The target was a single-stranded DNA-binding protein from Actinomycetes.

Target sequence: MTDSTITVRGWLGADVQLRAAAGVPVASFRLACTPRRFNRRTETWSDGLTQWYTVSAWRGLADNCAASLRRGDPVVVHGRLEARTYVNANGVEVLSLEIDALHVGHDLSRGTTVFTRAPRSEPDTAASEAATPEAAA

Starting antibody Fv, with heavy (HC) and light (LC) chains each numbered sequentially: VH: QVQLQESGPGLVKPSQTLSLTCSFSGFSINSSGVVVGWIRQPSGKGLEWLAYIFFDDFKYLNPSLKSRLTISKDTSKNQVSLKITSVTAADTAVYFCARDYSGPLDYWGQGTLVTVSS VL: DIQMTQSTSSLSASVGDRVTITCRASQRIYNYLAWYQQKPGKAVKLLIYYASLLQSGVPSRFSGSGSGTDYTLTISSLQQEDFATYFCQQLLPPPLTFGQGTKLEIK

Structure prediction before any mutation:
């Protein structure tokens, strides 16, 4: 399978969900990208279709996302793109665009942020301090 | 349809290296969030987690066995391998591989018995 | 290391009985707990994850509950195919430890 890499700018649709999986922290969030489109016939701007991505971040990046990002934050995400299908609660097959994040940052073209340096991770033990779990949905 | 199957030598002599292979279908080890792990069960005893290998090649080894374990994946063959060095009778068990996707071990192989004996 | 204790190693019951199997963690695991069913000669089957969520394809007579350190698996009306060994597993920090198992036998 050939890996696809993507860089996407957008807005968090809800707060980051932080959980444990396989003994390590993983964070997930929904990323909305609504492009602006110019209609040359009417000479007007309008919103294009909103593209939704599910972003996953693992281990140290997961903790940093959960601590740093809130609903509505503008972010840039760089990572591996996967298109997956699943069957929803109604029995309908749904396409999901998922990003396995390598890098996540606030989009400073849209605001400012305060940086806090991450503590130096100890080898082989960082995962055992996995994030305080919240109920999974 | 997700399926996993273990293969191994059946019989291994003490001090040798035990090599196990997990062959699977219905998923890719490189898909985001996928983890494949090894669990063993000595006769009449409980389950012991041995090792995980993650989709991004992160590996987590049981600390009590860490110096003896090597886990690797071969994405082109849909296989995960486990090696245990310097085996003793205490390593006699049924060995399972299983998939962890988004939390629990949702699919398991049927297991393969490995006996360590002279 | 988090130790998982299933205090009952064997349990006898009849078809139609309500059965409860318990599992206790040595420290809080925040509902990161799964229940598995093991039958001789068959692949281990996941029943419950995140303490209370039912795995797809598992009959609704199975349910999980609990919080903190104390968790339970309940079979509301025992069926013939439910005679098996049941294990809990904590999924929070490594090493990812299992309970000793509870064998459910026909009375």
């Amino acid at each position: 399978m050939t890996d696809s890499t993507i860089t996407v700018r957008g807005w968090l649709g809800a707060d980051v969900q932080l959980r444990a999986a396989a003994g390590v922290p993983v964070a997930s969030f929904r990323l909305a990208c609504t492009p602006r489109r110019f209609n040359r016939r009417t000479e007007t701007w309008s919103d294009g279709l909103t593209q939704w991505y599910t972003v996953s971040a693992w281990r140290g990046l997961a903790d940093n996302c959960a601590a740093s990002l809130r609903r509505g934050d503008p972010v840039v995400v760089h990572g591996r793109l996967e298109a997956r299908t699943y069957v929803n609660a109604n029995g309908v097959e749904v396409l999901s665009l998922e990003i396995d994040a390598l890098h996540v940052g606030h989009d400073l073209s849209r605001g400012t942020t305060v940086f806090t340096r991450a503590p130096r991770s100890e080898p082989d033990t960082a995962a055992s301090e996995a994030a305080t779990p919240e109920a999974a949905a | 349809q997700v399926q996993l199957q273990e293969s191994g030598p059946g019989l291994v002599k003490p001090s040798q290296t035990l090599s196990l292979t997990c062959s699977f279908s219905g998923f890719s080890i490189n898909s985001s969030g996928v983890v494949v792990g090894w669990i063993r069960q000595p006769s009449g005893k409980g389950l012991e987690w041995l090792a995980y290998i993650f989709f991004d090649d992160f590996k987590y080894l049981n600390p009590s066995l860490k110096s003896r374990l090597t886990i690797s994946k071969d994405t082109s063959k849909n296989q995960v391998s486990l090696k245990i060095t310097s085996v003793t009778a205490a390593d006699t068990a049924v060995y399972f591989c299983a998939r962890d996707y988004s939390g629990p071990l949702d699919y398991w192989g049927q297991g393969t018995l490995v006996t360590v004996s002279s | 290391d988090i130790q998982m204790t299933q205090s009952t190693s064997s349990l006898s019951a009849s078809v139609g009985d309500r059965v409860t199997i318990t599992c206790r963690a040595s420290q809080r695991i925040y509902n990161y707990l799964a229940w598995y069913q093991q039958k001789p000669g068959k692949a281990v089957k996941l029943l419950i994850y995140y303490a209370s969520l039912l795995q797809s394809g598992v009959p609704s007579r199975f349910s999980g509950s609990g919080s903190g350190t104390d968790y339970t698996l309940t079979i509301s009306s025992l069926q013939q195919e439910d005679f098996a060994t049941y294990f809990c597993q904590q999924l929070l920090p490594p090493p990812l430890t299992f309970g000793q198992g509870t064998k459910l036998e026909i009375k």

All structures and binding effects described here were predicted by computer, and none was measured experimentally.

Step 1 combined HC p.Gly33Glu in CDR-H1 with LC p.Tyr50Trp in CDR-L2 and was predicted to impair binding severely. HC Gly33 had only grazed target Trp58, and LC Tyr50 had made no consistent contact. The variant could not be placed reliably on the target. Either larger side chain might have crowded the interface, but their effects could not be separated. The starting design remained the current lead.

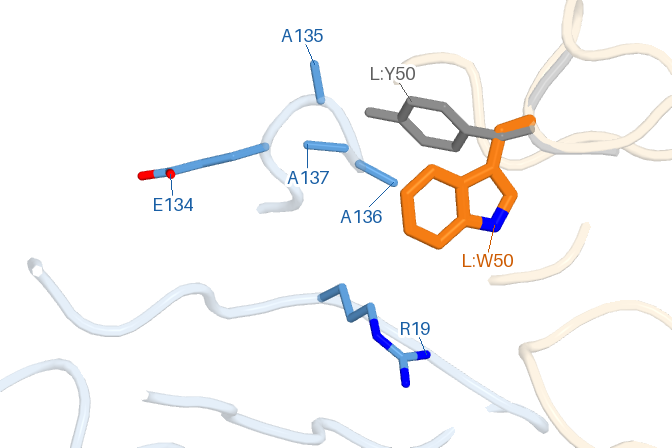
LC p.Tyr50Trp is overlaid on the earlier pose near target Arg19 and Glu134 to Ala137, with the old side chain gray, the new one orange and target residues blue. Only one of the repeated predictions is pictured each time, with dashes for its possible hydrogen bonds; some don't hold up in repeat predictions, and the text doesn't count them.

In step 2, LC p.Tyr32Phe in CDR-L1 was predicted to impair binding greatly and was dropped. The tyrosine had rested against target Arg19 and Ala20 and hydrogen-bonded to the Ala20 backbone, whereas the variant gave no dependable pose. Phenylalanine lacks only the hydroxyl, which suggested that this polar group helped to seat the loop.

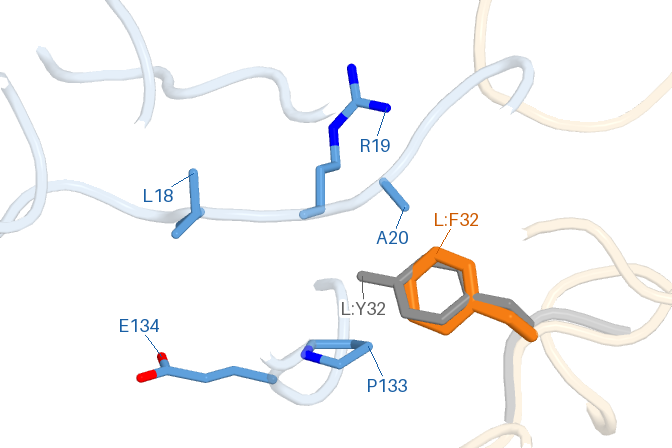
LC p.Tyr32Phe is overlaid on the earlier pose beside target Leu18, Arg19 and Ala20.

Step 3, LC p.Tyr30Thr in CDR-L1, left predicted binding essentially unchanged. Neither residue engaged the target consistently, so the ring appeared dispensable. LC Leu92 gained a contact with target Ala20 without evident benefit, and the replacement was not kept.

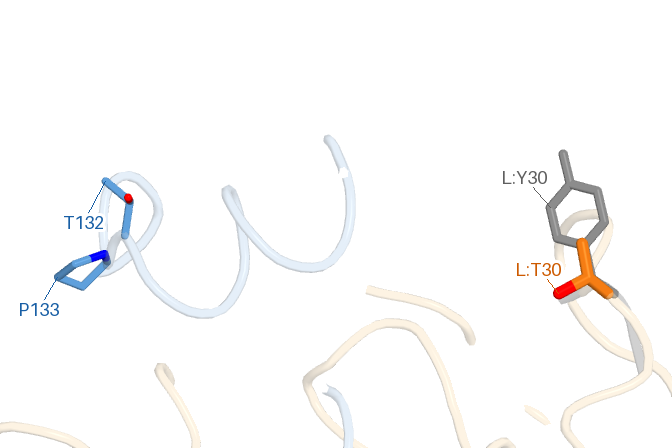
LC p.Tyr30Thr is shown with target Thr132 and Pro133.

LC p.Leu96Thr in CDR-L3, tested in step 4, was predicted to impair binding severely. The leucine had lain against Ala22 in a target loop, and no reliable complex emerged with threonine. A shorter, more polar side chain probably covered the alanine methyl group less well. Leucine was retained.

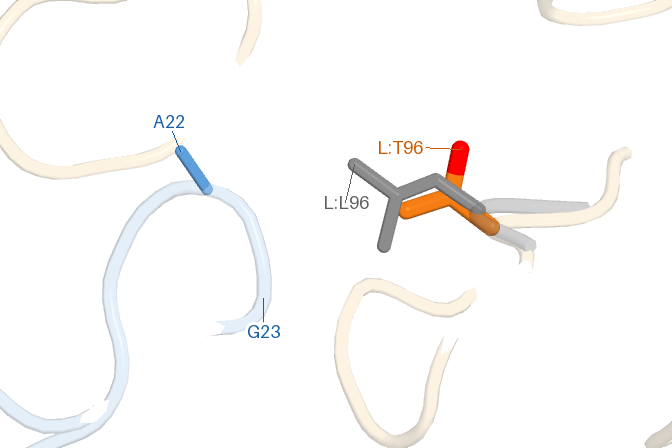
LC p.Leu96Thr is superimposed on the earlier pose next to target Ala22 and Gly23.

Step 5 introduced HC p.Ser102Trp in CDR-H3, which was predicted to improve binding. Serine had only brushed target Arg19 and Ala21. Tryptophan packed against target Val26, Ser56 and Trp58, and its backbone hydrogen-bonded to Arg19. The broad indole plausibly covered a strand surface beyond the reach of serine. Elsewhere, LC Leu92 met target Ala20, LC Leu96 moved from target Ala22 to Gly23, and HC Ser32 lost its backbone hydrogen bond to target Arg84. This variant became the current lead.

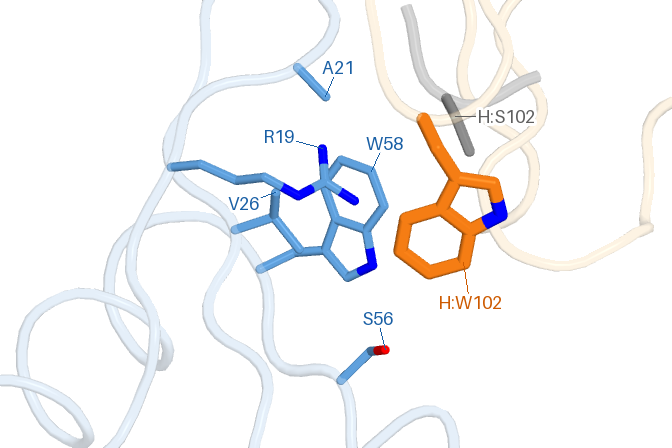
HC p.Ser102Trp is shown among target Arg19, Ala21, Val26, Ser56 and Trp58.

At step 6, HC p.Phe58Lys in CDR-H2 was predicted to impair binding sharply and was discarded. The phenyl ring had leaned on target Arg59, and the lysine variant had no trustworthy pose. Exchanging a flat packing surface for a positive charge beside an arginine was a likely cause.

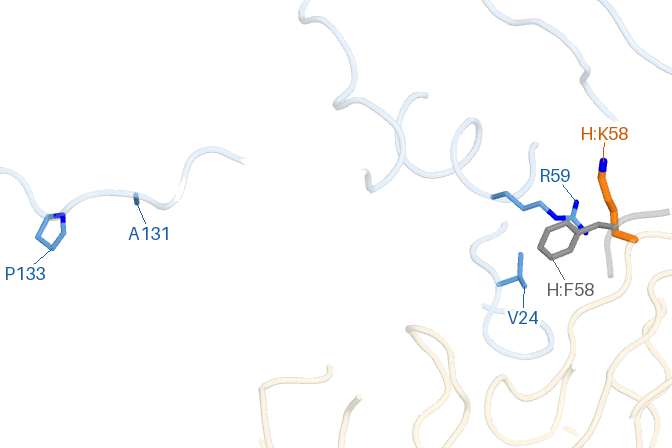
HC p.Phe58Lys appears with target Val24 and Arg59.

The replacement in step 7, LC p.Tyr50Pro, was predicted to impair binding. In the current lead, this CDR-L2 tyrosine had come to hydrogen-bond with target Arg19 and the Ala20 backbone. Proline made no lasting contact, and the pose shifted, with a new main-chain hydrogen bond between LC Leu91 and target Gly23. The cost may have reflected the missing side chain or proline's constraint on the loop. Tyrosine stayed.

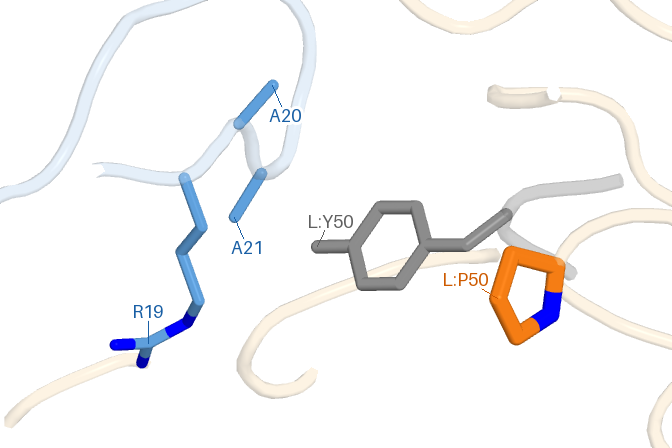
LC p.Tyr50Pro is shown beside target Arg19, Ala20 and Ala21.

Step 8 tested HC p.Gly33Leu, which was predicted to impair binding severely and was not adopted. Glycine had made only glancing contact with target Trp58, and the leucine variant could not be positioned with confidence. Together with the glutamate variant in step 1, this suggested either little room for a side chain or a loop shape that depended on glycine.

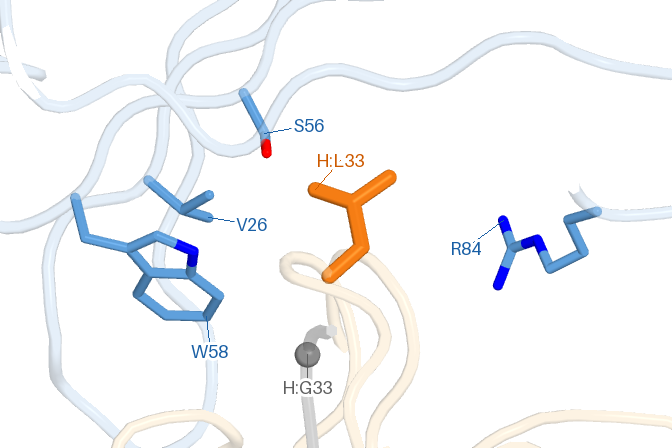
HC p.Gly33Leu is drawn with target Val26, Ser56, Trp58 and Arg84.

In step 9, HC p.Ser32Ile in CDR-H1 and HC p.Tyr60Gln in CDR-H2 were together predicted to improve binding. Isoleucine preserved the backbone hydrogen bond to target Glu82 and added packing against Glu82, Glu98 and Asp100, plausibly using the carbon portions of these acidic residues. HC Tyr60 had rested on target Val24, whereas glutamine only skimmed Ala22 to Val24. The pose shifted, HC Asp56 came near the similarly charged target Asp100, and LC Leu96 left target Gly23. The new packing offered a possible explanation, although neither replacement was tested alone. Both entered the current lead.

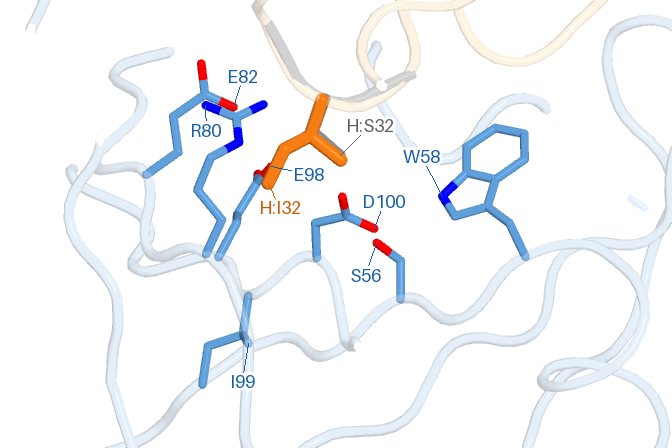
HC p.Ser32Ile is shown near target Glu82, Glu98 and Asp100, with the old binder overlaid on the new pose.

Step 10 paired HC p.Trp102Tyr with LC p.Arg28Gln in CDR-L1, and predicted binding stayed about the same. Like tryptophan, tyrosine covered target Arg19, Ser56 and Trp58. It also contacted Val26 and hydrogen-bonded to Ser56, while the backbone bond to Arg19 disappeared. LC position 28 had no persistent contact in either form. LC Leu92 and Leu96 gained packing on target Val24 and Gly23, respectively, but hydrogen bonds from LC Tyr32 to target Ala20 and from LC Tyr50 to target Arg19 were lost. Either aromatic residue thus seemed acceptable at HC position 102, and the current lead was unchanged.

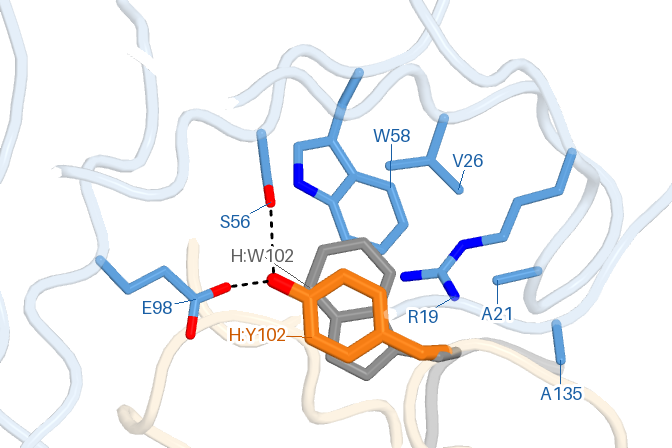
HC p.Trp102Tyr appears among target Arg19, Val26, Ser56 and Trp58.

LC p.Pro93Thr in CDR-L3, made in step 11, was predicted to improve binding and was carried forward. Proline had made no stable contact, threonine only just reached target Gly23, and LC Tyr50 lost its hydrogen bonds to target Arg19 and Ala20. These contacts did not explain the gain. They did suggest that the cost of proline in step 7 involved more than lost hydrogen bonds.

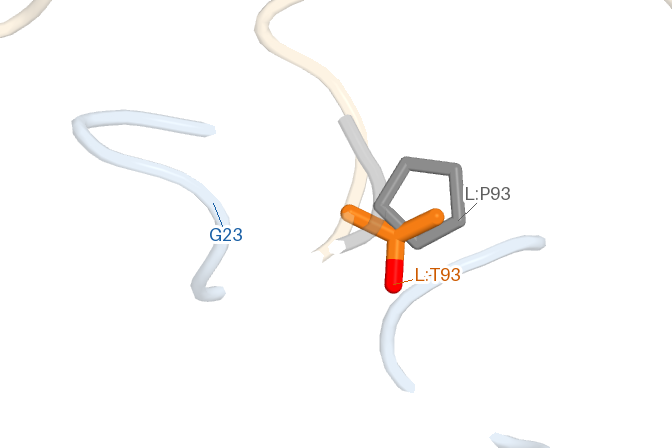
LC p.Pro93Thr is shown beside target Gly23, with the old binder overlaid on the new pose.

Step 12 combined HC p.Ile32Phe with LC p.Tyr32Phe and was predicted to impair binding greatly. HC Phe32 retained the packing on target Glu82, Glu98, Ile99 and Asp100 and extended it to Arg80 and Leu81, but lost the backbone hydrogen bond to Glu82. LC Phe32 still touched target Ala20, without the hydrogen bond or the Arg19 contact. HC Tyr101 gained a hydrogen bond to target Arg84, and HC Trp102 lost contact with target Val26. Given step 2, the LC replacement could have accounted for the decline, leaving the effect of HC Phe32 unresolved. Neither was kept.

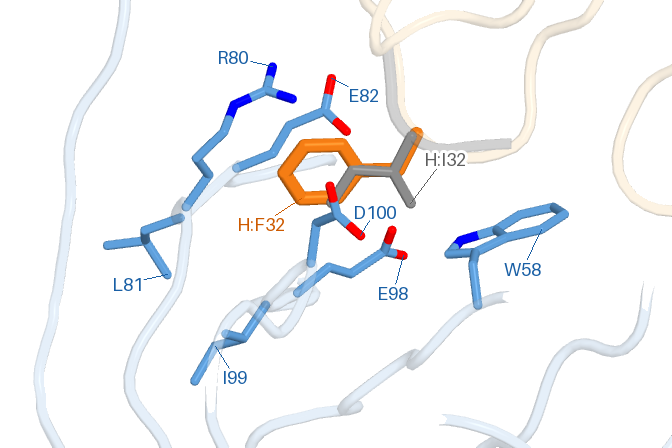
HC p.Ile32Phe is drawn with target Arg80 to Glu82 and Glu98 to Asp100.

In step 13, HC p.Ser31Leu in CDR-H1 was predicted to impair binding. Serine had hydrogen-bonded to target Glu82, which leucine scarcely touched. A small hydroxyl-bearing residue probably suited the carboxylate better than a hydrocarbon side chain, and serine was retained.

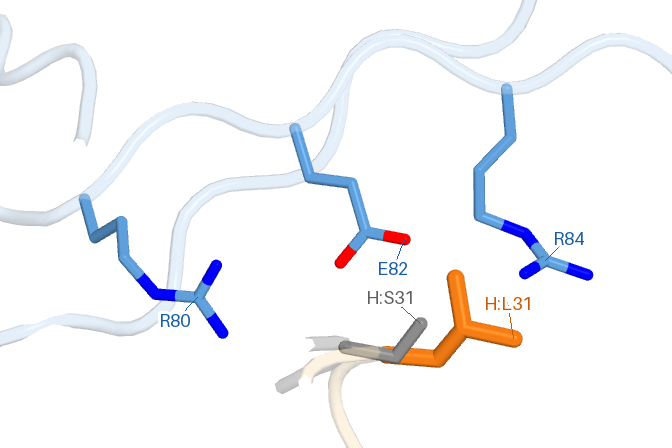
HC p.Ser31Leu is shown near target Arg80, Glu82 and Arg84.

Step 14, HC p.Phe58Tyr, was predicted to have little effect on binding and was not taken forward. Both rings lay against target Arg59. Considered with the lysine in step 6, this suggested that the aromatic face mattered and that an added hydroxyl was tolerated.

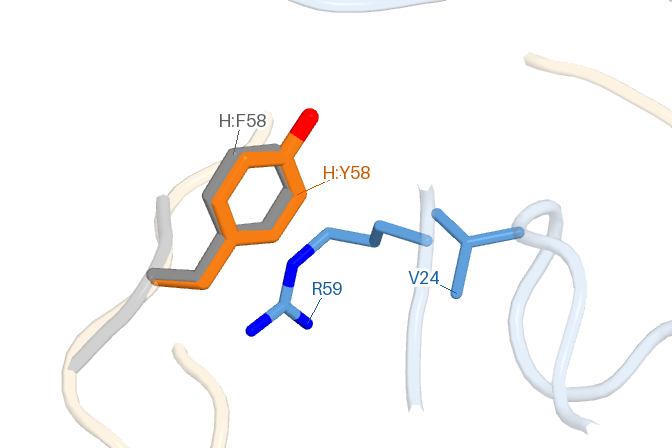
HC p.Phe58Tyr appears beside target Val24 and Arg59.

The best design overall came from step 11 and carried HC p.Ser32Ile, HC p.Tyr60Gln, HC p.Ser102Trp and LC p.Pro93Thr. Together these replacements were predicted to improve binding greatly over the start, and the interface was modelled with confidence.

Its sequence was: VH: QVQLQESGPGLVKPSQTLSLTCSFSGFSINSIGVVVGWIRQPSGKGLEWLAYIFFDDFKQLNPSLKSRLTISKDTSKNQVSLKITSVTAADTAVYFCARDYWGPLDYWGQGTLVTVSS VL: DIQMTQSTSSLSASVGDRVTITCRASQRIYNYLAWYQQKPGKAVKLLIYYASLLQSGVPSRFSGSGSGTDYTLTISSLQQEDFATYFCQQLLTPPLTFGQGTKLEIK

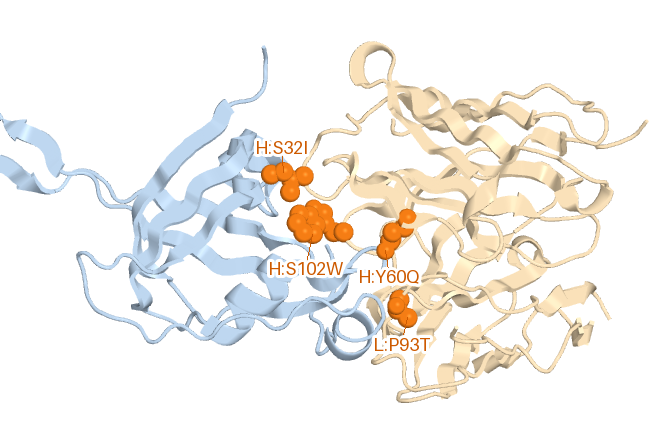
The whole final complex is shown with the target pale blue, the binder pale orange and side chains that differ from the start as orange spheres.

Overall, the predictions favored aromatic side chains at three sites: tryptophan or tyrosine at HC 102 over target Arg19, Val26, Ser56 and Trp58, phenylalanine or tyrosine at HC 58 against target Arg59, and tyrosine at LC 32 beside target Arg19 and Ala20. At the acidic target patch of Glu82, Glu98 and Asp100, they favored a hydrogen-bonding serine at HC 31 and isoleucine at HC 32, the latter introduced only alongside HC Gln60. Near target Ala22 and Gly23, leucine at LC 96 and threonine at LC 93 were preferred, although neither made a firm contact in the final model.

Several untested positions also carried that interface. HC Tyr52, Phe54 and Asp100 met target Ala22, LC Pro94 met target Gly23, and HC Phe54 and Phe55 covered target Trp58. HC Asp56 formed a salt bridge with target Arg59, and the HC Asn30 backbone hydrogen-bonded to target Arg80. The changes to avoid, according to the predictions, were a bulky side chain in place of HC Gly33, lysine at HC 58, leucine at HC 31, proline at LC 50, threonine at LC 96 and removal of the LC Tyr32 hydroxyl.